# Fitting a minibinder to a mycobacterial DUF3060 protein

A tyrosine stands out from a strand of the target, a DUF3060 domain-containing protein from Mycobacterium sp., offering both a ring to pack against and a hydroxyl for hydrogen bonding. An 84-residue minibinder lays its second and third helices across this site. Every structure and binding effect described here is computed, not measured.

Target: MKRTLPYRALAACAIAIPFTVAAGAPTGQAKNGDTHITGEGVEQTIDCNGATLLVDGTRTTVNALGTCWAVTVMGSGHTVVADNVVHDITVYGSNESVFYKGGQPIVWDRGRELGMTNRISQVAG

Starting binder: QSSSSSSSSNKKFAAEIIKRAQEFANRLLKKRKDDDDDDDAEFIGSTYSSFADVIAEMAEQGVPESKMEKFQEQYEEEVERRLQ

A model of the two together, with the target as the first chain:
Amino acid sequence: MKRTLPYRALAACAIAIPFTVAAGAPTGQAKNGDTHITGEGVEQTIDCNGATLLVDGTRTTVNALGTCWAVTVMGSGHTVVADNVVHDITVYGSNESVFYKGGQPIVWDRGRELGMTNRISQVAG
Amino acid sequence: QSSSSSSSSNKKFAAEIIKRAQEFANRLLKKRKDDDDDDDAEFIGSTYSSFADVIAEMAEQGVPESKMEKFQEQYEEEVERRLQ
């Protein structure tokens, strides 16, 4: 039984920033290979471990470490920051923000068809 | 002053869409009762709640009824795709 490994990267960076994620306290761990994050107004850091990340609920912030096969966002008001996404990013709903540092996923903003505003952007990394 | 007519119609339609989604989710839950799969039940319940919240917000913003129906189609397709 192993704890997750979030503590080695984050502690030093939080000195000047008042925002503190509960380092080393991941929730919504994968049970069948995929990760399902849900809730209201929570912040989580997870390792995609090559699988699909699903986010629903309202106003979550998800830091997806490692490599995600895919990222799917439902609900509203979510922010996802992913290290690497391989296959696709599919967004339903509104006010979703997905930032990915690497990969060349197919980006499909399905909320746009409904007049909703979402942001899906590759960022430096 | 504010009576409730035009905006009320949109909210009534949104309630109907949410009711359809609830019936859809209940059918899925009933069908999976024999599997005793708690993960599927959590997934079905969680995504229904998210869908209902977005539909309610769409109604408040005056989104056309046809787009609410399209969103329902997207929701049902995604849920079924993941439960295969």

Each round changes the parent, the best binder so far. Residues belong to the binder unless marked as the target's.

## The paired helices

Round 1, Asp39→Asn/Thr47→Ser/Asp53→Asn, is strongly disfavored by the calculation. Asn39 still rests on target Lys31, while Asn53 gives up a faint touch on target Thr58. Ser47 loses threonine's packing on target Met74 and its backbone hydrogen bond to target Asp56, and the binder shifts. Threonine's methyl may help seat helix 2, though the change is not isolated.

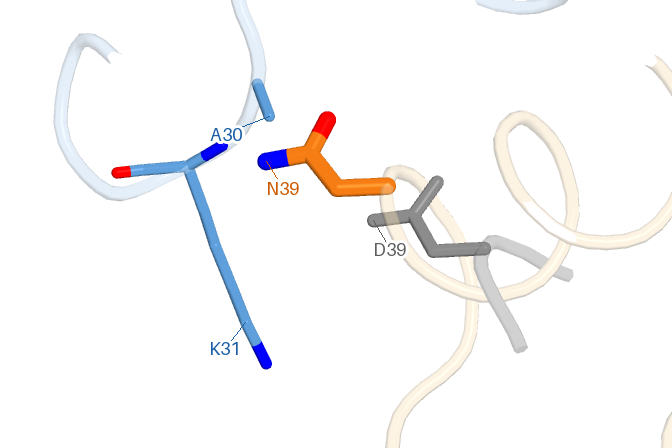
Asp39→Asn near target Ala30 and Lys31, with the old side chain gray, the new one orange and target residues blue. Only one of the repeated predictions is pictured each time, with dashes for its possible hydrogen bonds; the text follows the consensus of the predictions, so the two can differ.

Round 2 tries Glu57→Ile/Phe71→Val/Glu78→Leu, a large predicted loss. No reliable pose emerges. In the parent, Glu57 is peripheral, Phe71 covers target Gly93 and Leu114, and Glu78 hydrogen-bonds to target Tyr92. Valine has less reach than phenylalanine, and leucine cannot form that bond.

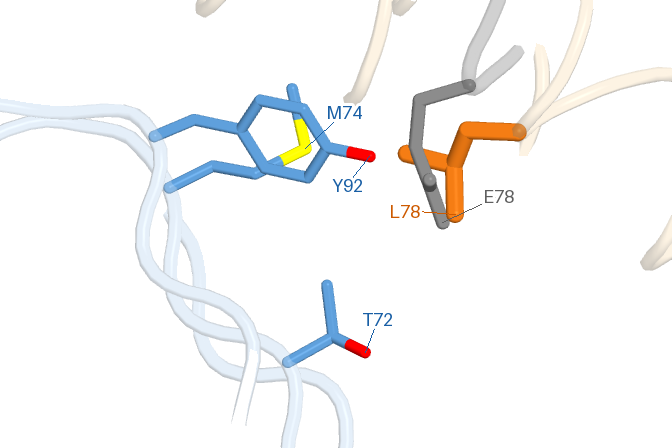
Glu78→Leu beside target Thr72, Met74 and Tyr92.

## Helix 3 along target Tyr92 and Arg110

Gln74→Met, alone in round 3, is expected to hurt. Glutamine packs on target Tyr92 and Arg110, hydrogen-bonding to target Glu113 and the Arg110 backbone. Methionine packs on target Arg110 and Leu114 without those bonds. The binder shifts, and Glu77 loses its salt bridge to target Arg110. Here the new packing apparently fails to repay the polar contacts.

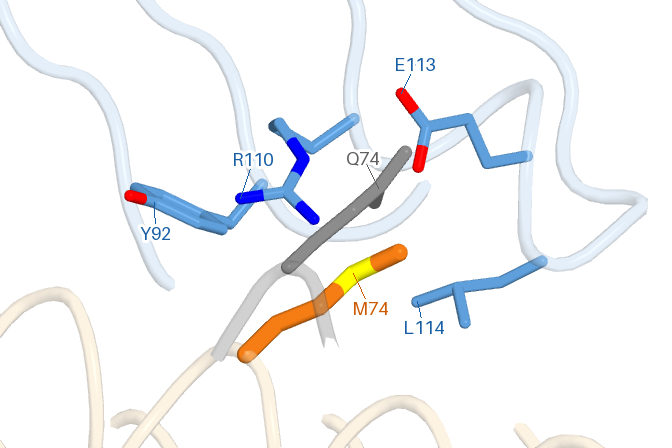
Gln74→Met among target Tyr92, Arg110, Glu113 and Leu114.

In round 4, Thr47→Ser/Met58→Glu/Gln74→Pro is predicted to be very harmful. The binder docks differently: Ser47 leaves target Asp56, and position 58 swaps packing on target Met116 for a salt bridge with target Arg110. Pro74 keeps only the contact with target Tyr92 and, lacking a backbone NH, may disturb helix 3.

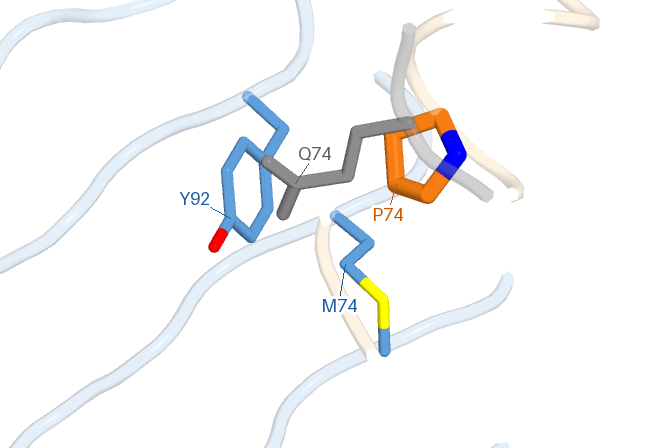
Gln74→Pro near target Met74 and Tyr92, with the old binder overlaid on the new pose.

Round 5 makes Arg82→Lys, and the calculation strongly disfavors it. Arginine lies on target Leu54 and hydrogen-bonds to target Thr72, whereas lysine merely packs on that threonine. Thr47 also loses its bond to target Asp56. Since the charge is unchanged, arginine's reach and flat, bond-donating tip probably matter.

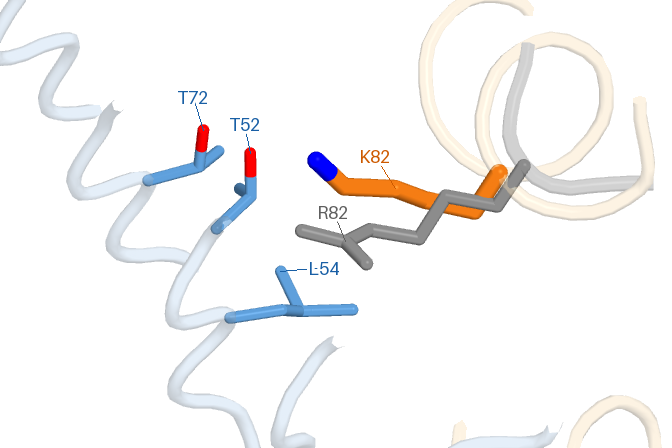
Arg82→Lys by target Thr52, Leu54 and Thr72, with the old binder overlaid on the new pose.

Phe71→Leu/Gln74→Asn/Arg82→Gly brings a large predicted loss in round 6. The placement becomes too uncertain to read contacts. All these side chains shrink, plausibly withdrawing helix 3 from target Leu114, Glu113 and Thr72 at once.

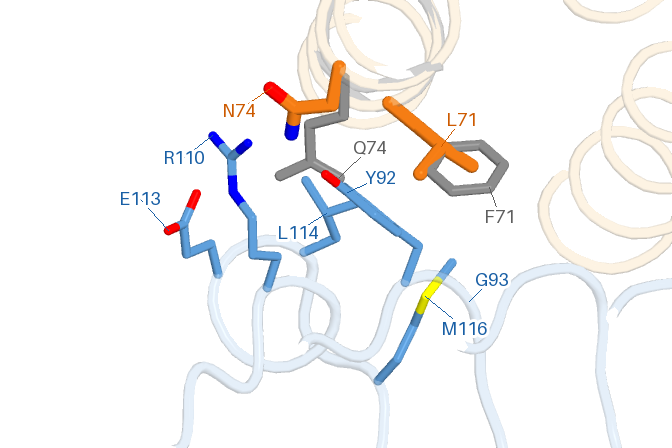
Gln74→Asn and Phe71→Leu on the parent's pose, near target Tyr92, Gly93, Arg110, Glu113, Leu114 and Met116.

Round 7, Phe43→Val/Glu78→Arg/Arg82→Met, is expected to hurt badly. Again the model settles on no dependable pose. The changes remove the ring lying on target His36 and Leu54, reverse the charge beside target Tyr92, and drop the hydrogen-bond donor for target Thr72. Their shares cannot be separated.

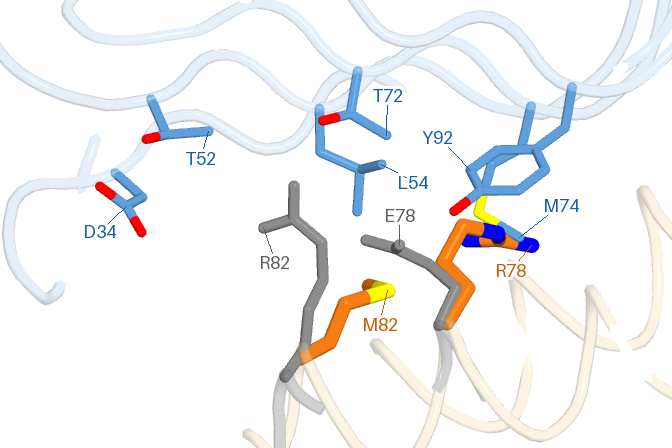
Glu78→Arg and Arg82→Met on the parent's pose, near target Asp34, Thr52, Leu54, Thr72, Met74 and Tyr92.

Round 8's Gln74→Tyr is predicted to be harmful. Tyrosine keeps the bond to target Glu113 and adds packing on target Leu114, but loses the bond to the target's Arg110 backbone. The binder shifts and Glu77's salt bridge breaks, so the ring may be awkward to accommodate.

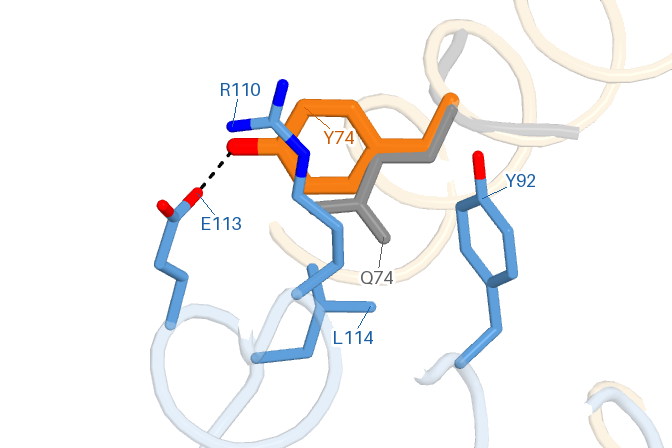
Gln74→Tyr among target Tyr92, Arg110, Glu113 and Leu114, with the old binder overlaid on the new pose.

Glu77→Val, in round 9, is heavily disfavored by the calculation. Glutamate pairs with target Arg110, while valine makes no lasting contact, and Thr47's bond to target Asp56 disappears too. Rounds 3 and 8 break the same salt bridge at less cost, so valine's poor fit to helices may contribute.

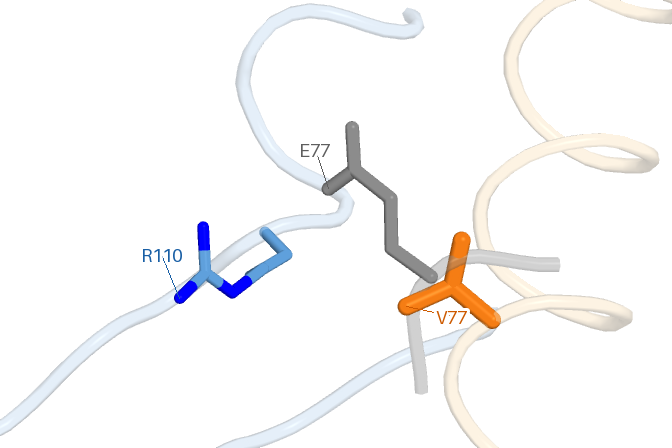
Glu77→Val beside target Arg110.

## Helix 2 and the flanks of the site

Round 10 combines Ser50→Phe/Glu57→Phe/Lys67→Ala for a large predicted loss. No trustworthy pose results. The parent's small Ser50 hydrogen-bonds to the backbone of target Gly57, where a phenyl ring probably has little room. Alanine also removes the chain that lay on target Leu114.

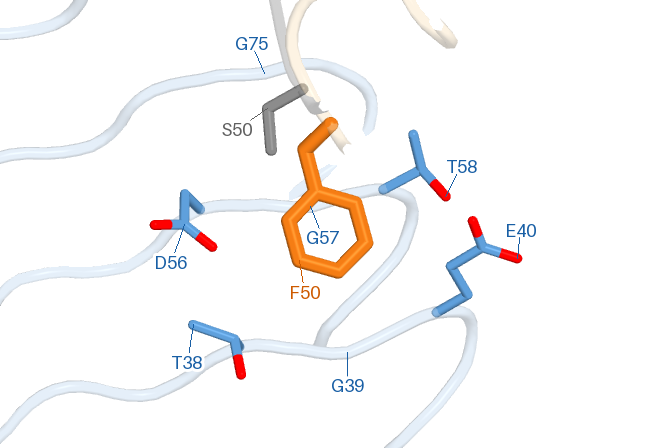
Ser50→Phe near target Thr38, Gly39, Glu40, Asp56, Gly57, Thr58 and Gly75.

In round 11, Phe43→Tyr/Lys70→Glu/Arg82→Asn is predicted to be very harmful. Tyr43 keeps target His36 but leaves target Leu54, and Asn82 loses the bond to target Thr72. Position 70 only trades one like-charged neighbor, target Arg110, for another, target Glu113.

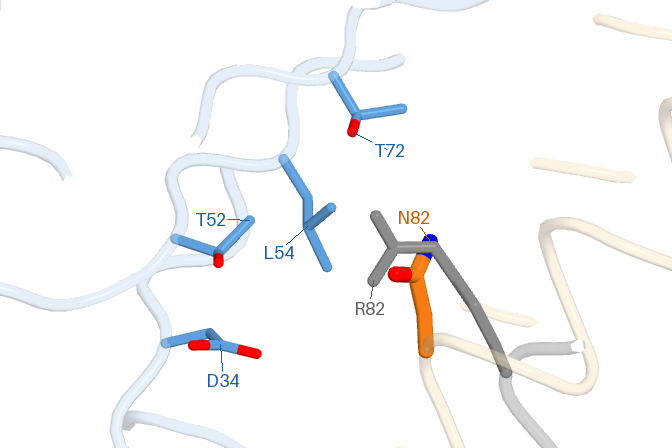
Arg82→Asn near target Asp34, Thr52, Leu54 and Thr72.

The calculation disfavors round 12, Ser49→Lys/Lys70→Leu/Glu78→Val. Lys49 gains a salt bridge with target Glu40, and Leu70 packs on target Glu113 and Leu114 without charge repulsion. Val78 still touches target Met74 and Tyr92 but cannot bond to the tyrosine hydroxyl, which may outweigh those additions.

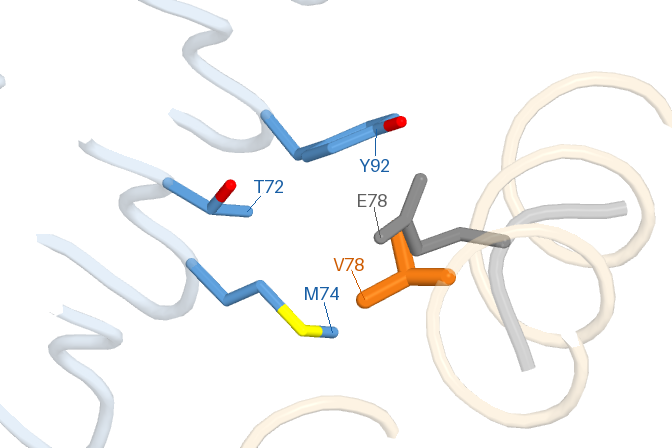
Glu78→Val beside target Thr72, Met74 and Tyr92.

Round 13, Phe43→Met/Glu78→Asp/Arg82→Gln, is expected to hurt severely. The binder's position is left unresolved. Although the changes look mild, methionine lacks the ring that covers target Leu54, and the shorter polar side chains may fall short of target Tyr92 and Thr72.

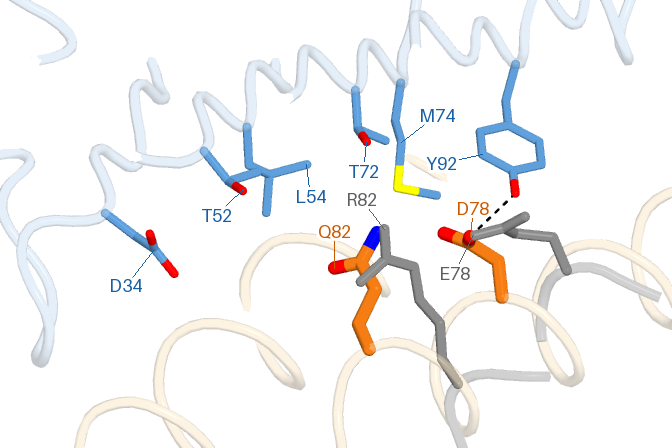
Glu78→Asp and Arg82→Gln near target Asp34, Thr52, Leu54, Thr72, Met74 and Tyr92.

Round 14 tries Glu42→Val/Asp53→Ile/Gln74→Met, a predicted gain. Val42 now brushes target His36, and Ile53 packs on target Thr58, which aspartate only grazed. The binder's Met74 spans target Tyr92, Arg110 and Leu114. Val54 reaches target Met116 and Glu57 bonds to target Ser76, although Glu77's salt bridge is lost. Because Gln74→Met alone is disfavored, the gain seems to need one or both helix 2 changes. This design becomes the parent.

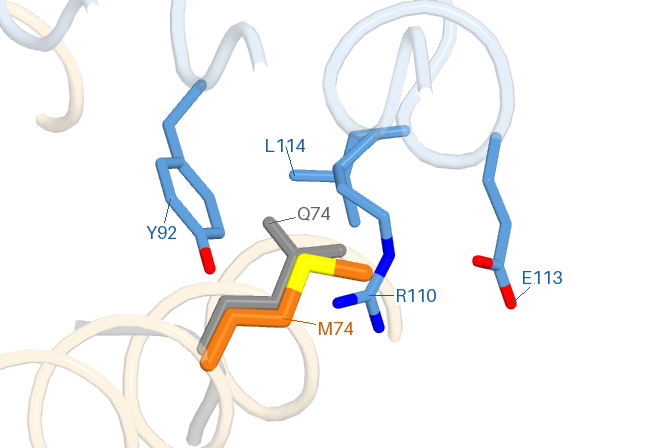
Gln74→Met surrounded by target Tyr92, Arg110, Glu113 and Leu114.

## Around the target's Met74 and Leu114

Ser50→Thr/Met74→Asp/Tyr75→Trp, in round 15, is predicted to be harmful. Thr50 keeps the bond to target Gly57, and both it and Trp75 pack on target Met74, which Thr47 leaves. Asp74 gives up packing on target Arg110 and Leu114 and puts negative charge near target Glu113, a plausible source of the loss.

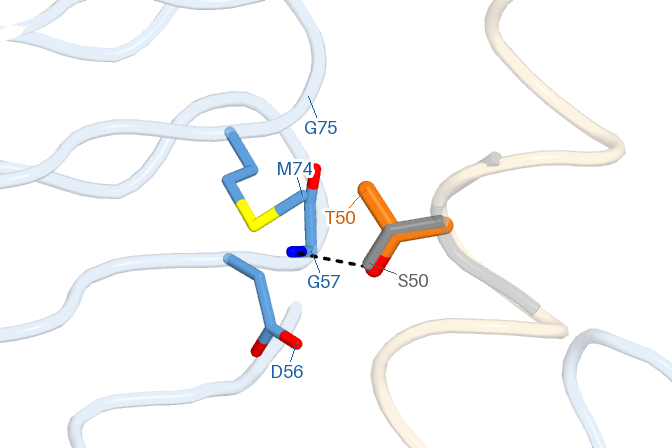
Ser50→Thr near target Asp56, Gly57, Met74 and Gly75, with the old binder overlaid on the new pose.

Round 16, Ala41→Ile/Val42→Glu/Glu78→Val, gives a large predicted loss. Position 41 remains out of contact, and Glu42 meets target Pro26 as the binder shifts. Val78 packs on target Met74 and Tyr92 but again lacks the hydrogen bond. Arg82 gains a salt bridge with target Asp34 while losing its bond to target Thr72, suggesting that this end of helix 3 slips.

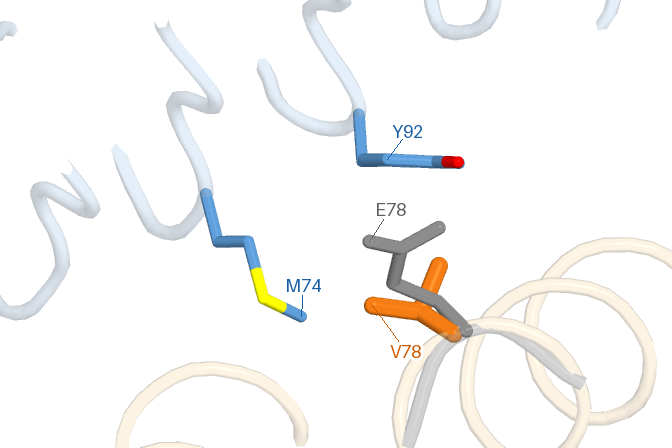
Glu78→Val beside target Met74 and Tyr92, with the old binder overlaid on the new pose.

Val63→Leu, in round 17, is favored by the calculation. This loop residue's faint contact with target Leu114 extends to target Gly115 and Met116, and the binder shifts. A longer nonpolar side chain may suit this edge, but such light contacts do not fully explain the gain. The change is kept.

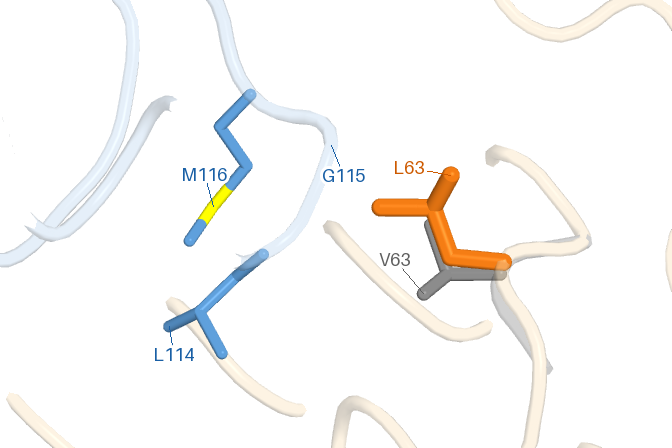
Val63→Leu near target Leu114, Gly115 and Met116, with the old binder overlaid on the new pose.

## What the target wants

The best design carries Glu42→Val/Asp53→Ile/Val63→Leu/Gln74→Met. It is strongly favored over the start by the calculation, and its interface is modelled with confidence.

Final binder: QSSSSSSSSNKKFAAEIIKRAQEFANRLLKKRKDDDDDDDAVFIGSTYSSFAIVIAEMAEQGLPESKMEKFQEMYEEEVERRLQ

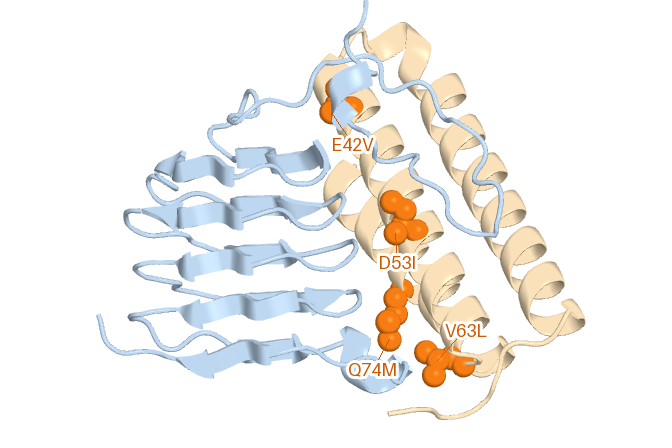
The final complex, with the target pale blue, the binder pale orange and side chains that differ from the start as orange spheres.

The predictions favor long polar side chains at the end of helix 3: Arg82 for target Thr72 and Glu78 for target Tyr92. On helix 2, they favor Phe43 over target Leu54 and small Ser46, Thr47 and Ser50 around target Asp56 and Gly57. Of these, only Arg82 is tested alone.

Nonpolar packing suits the remainder, with Ile53 on target Thr58 and Val54, Met58, Leu63 and Phe71 around the target's Leu114–Met116 stretch. Methionine at position 74 is favored only in company with the helix 2 changes.

The calculations argue against shortening Arg82 or Glu78, putting valine at 77, crowding position 50, or placing an acid near target Glu113. A new salt bridge does not rescue any design here that gives up the polar contacts at the end of helix 3.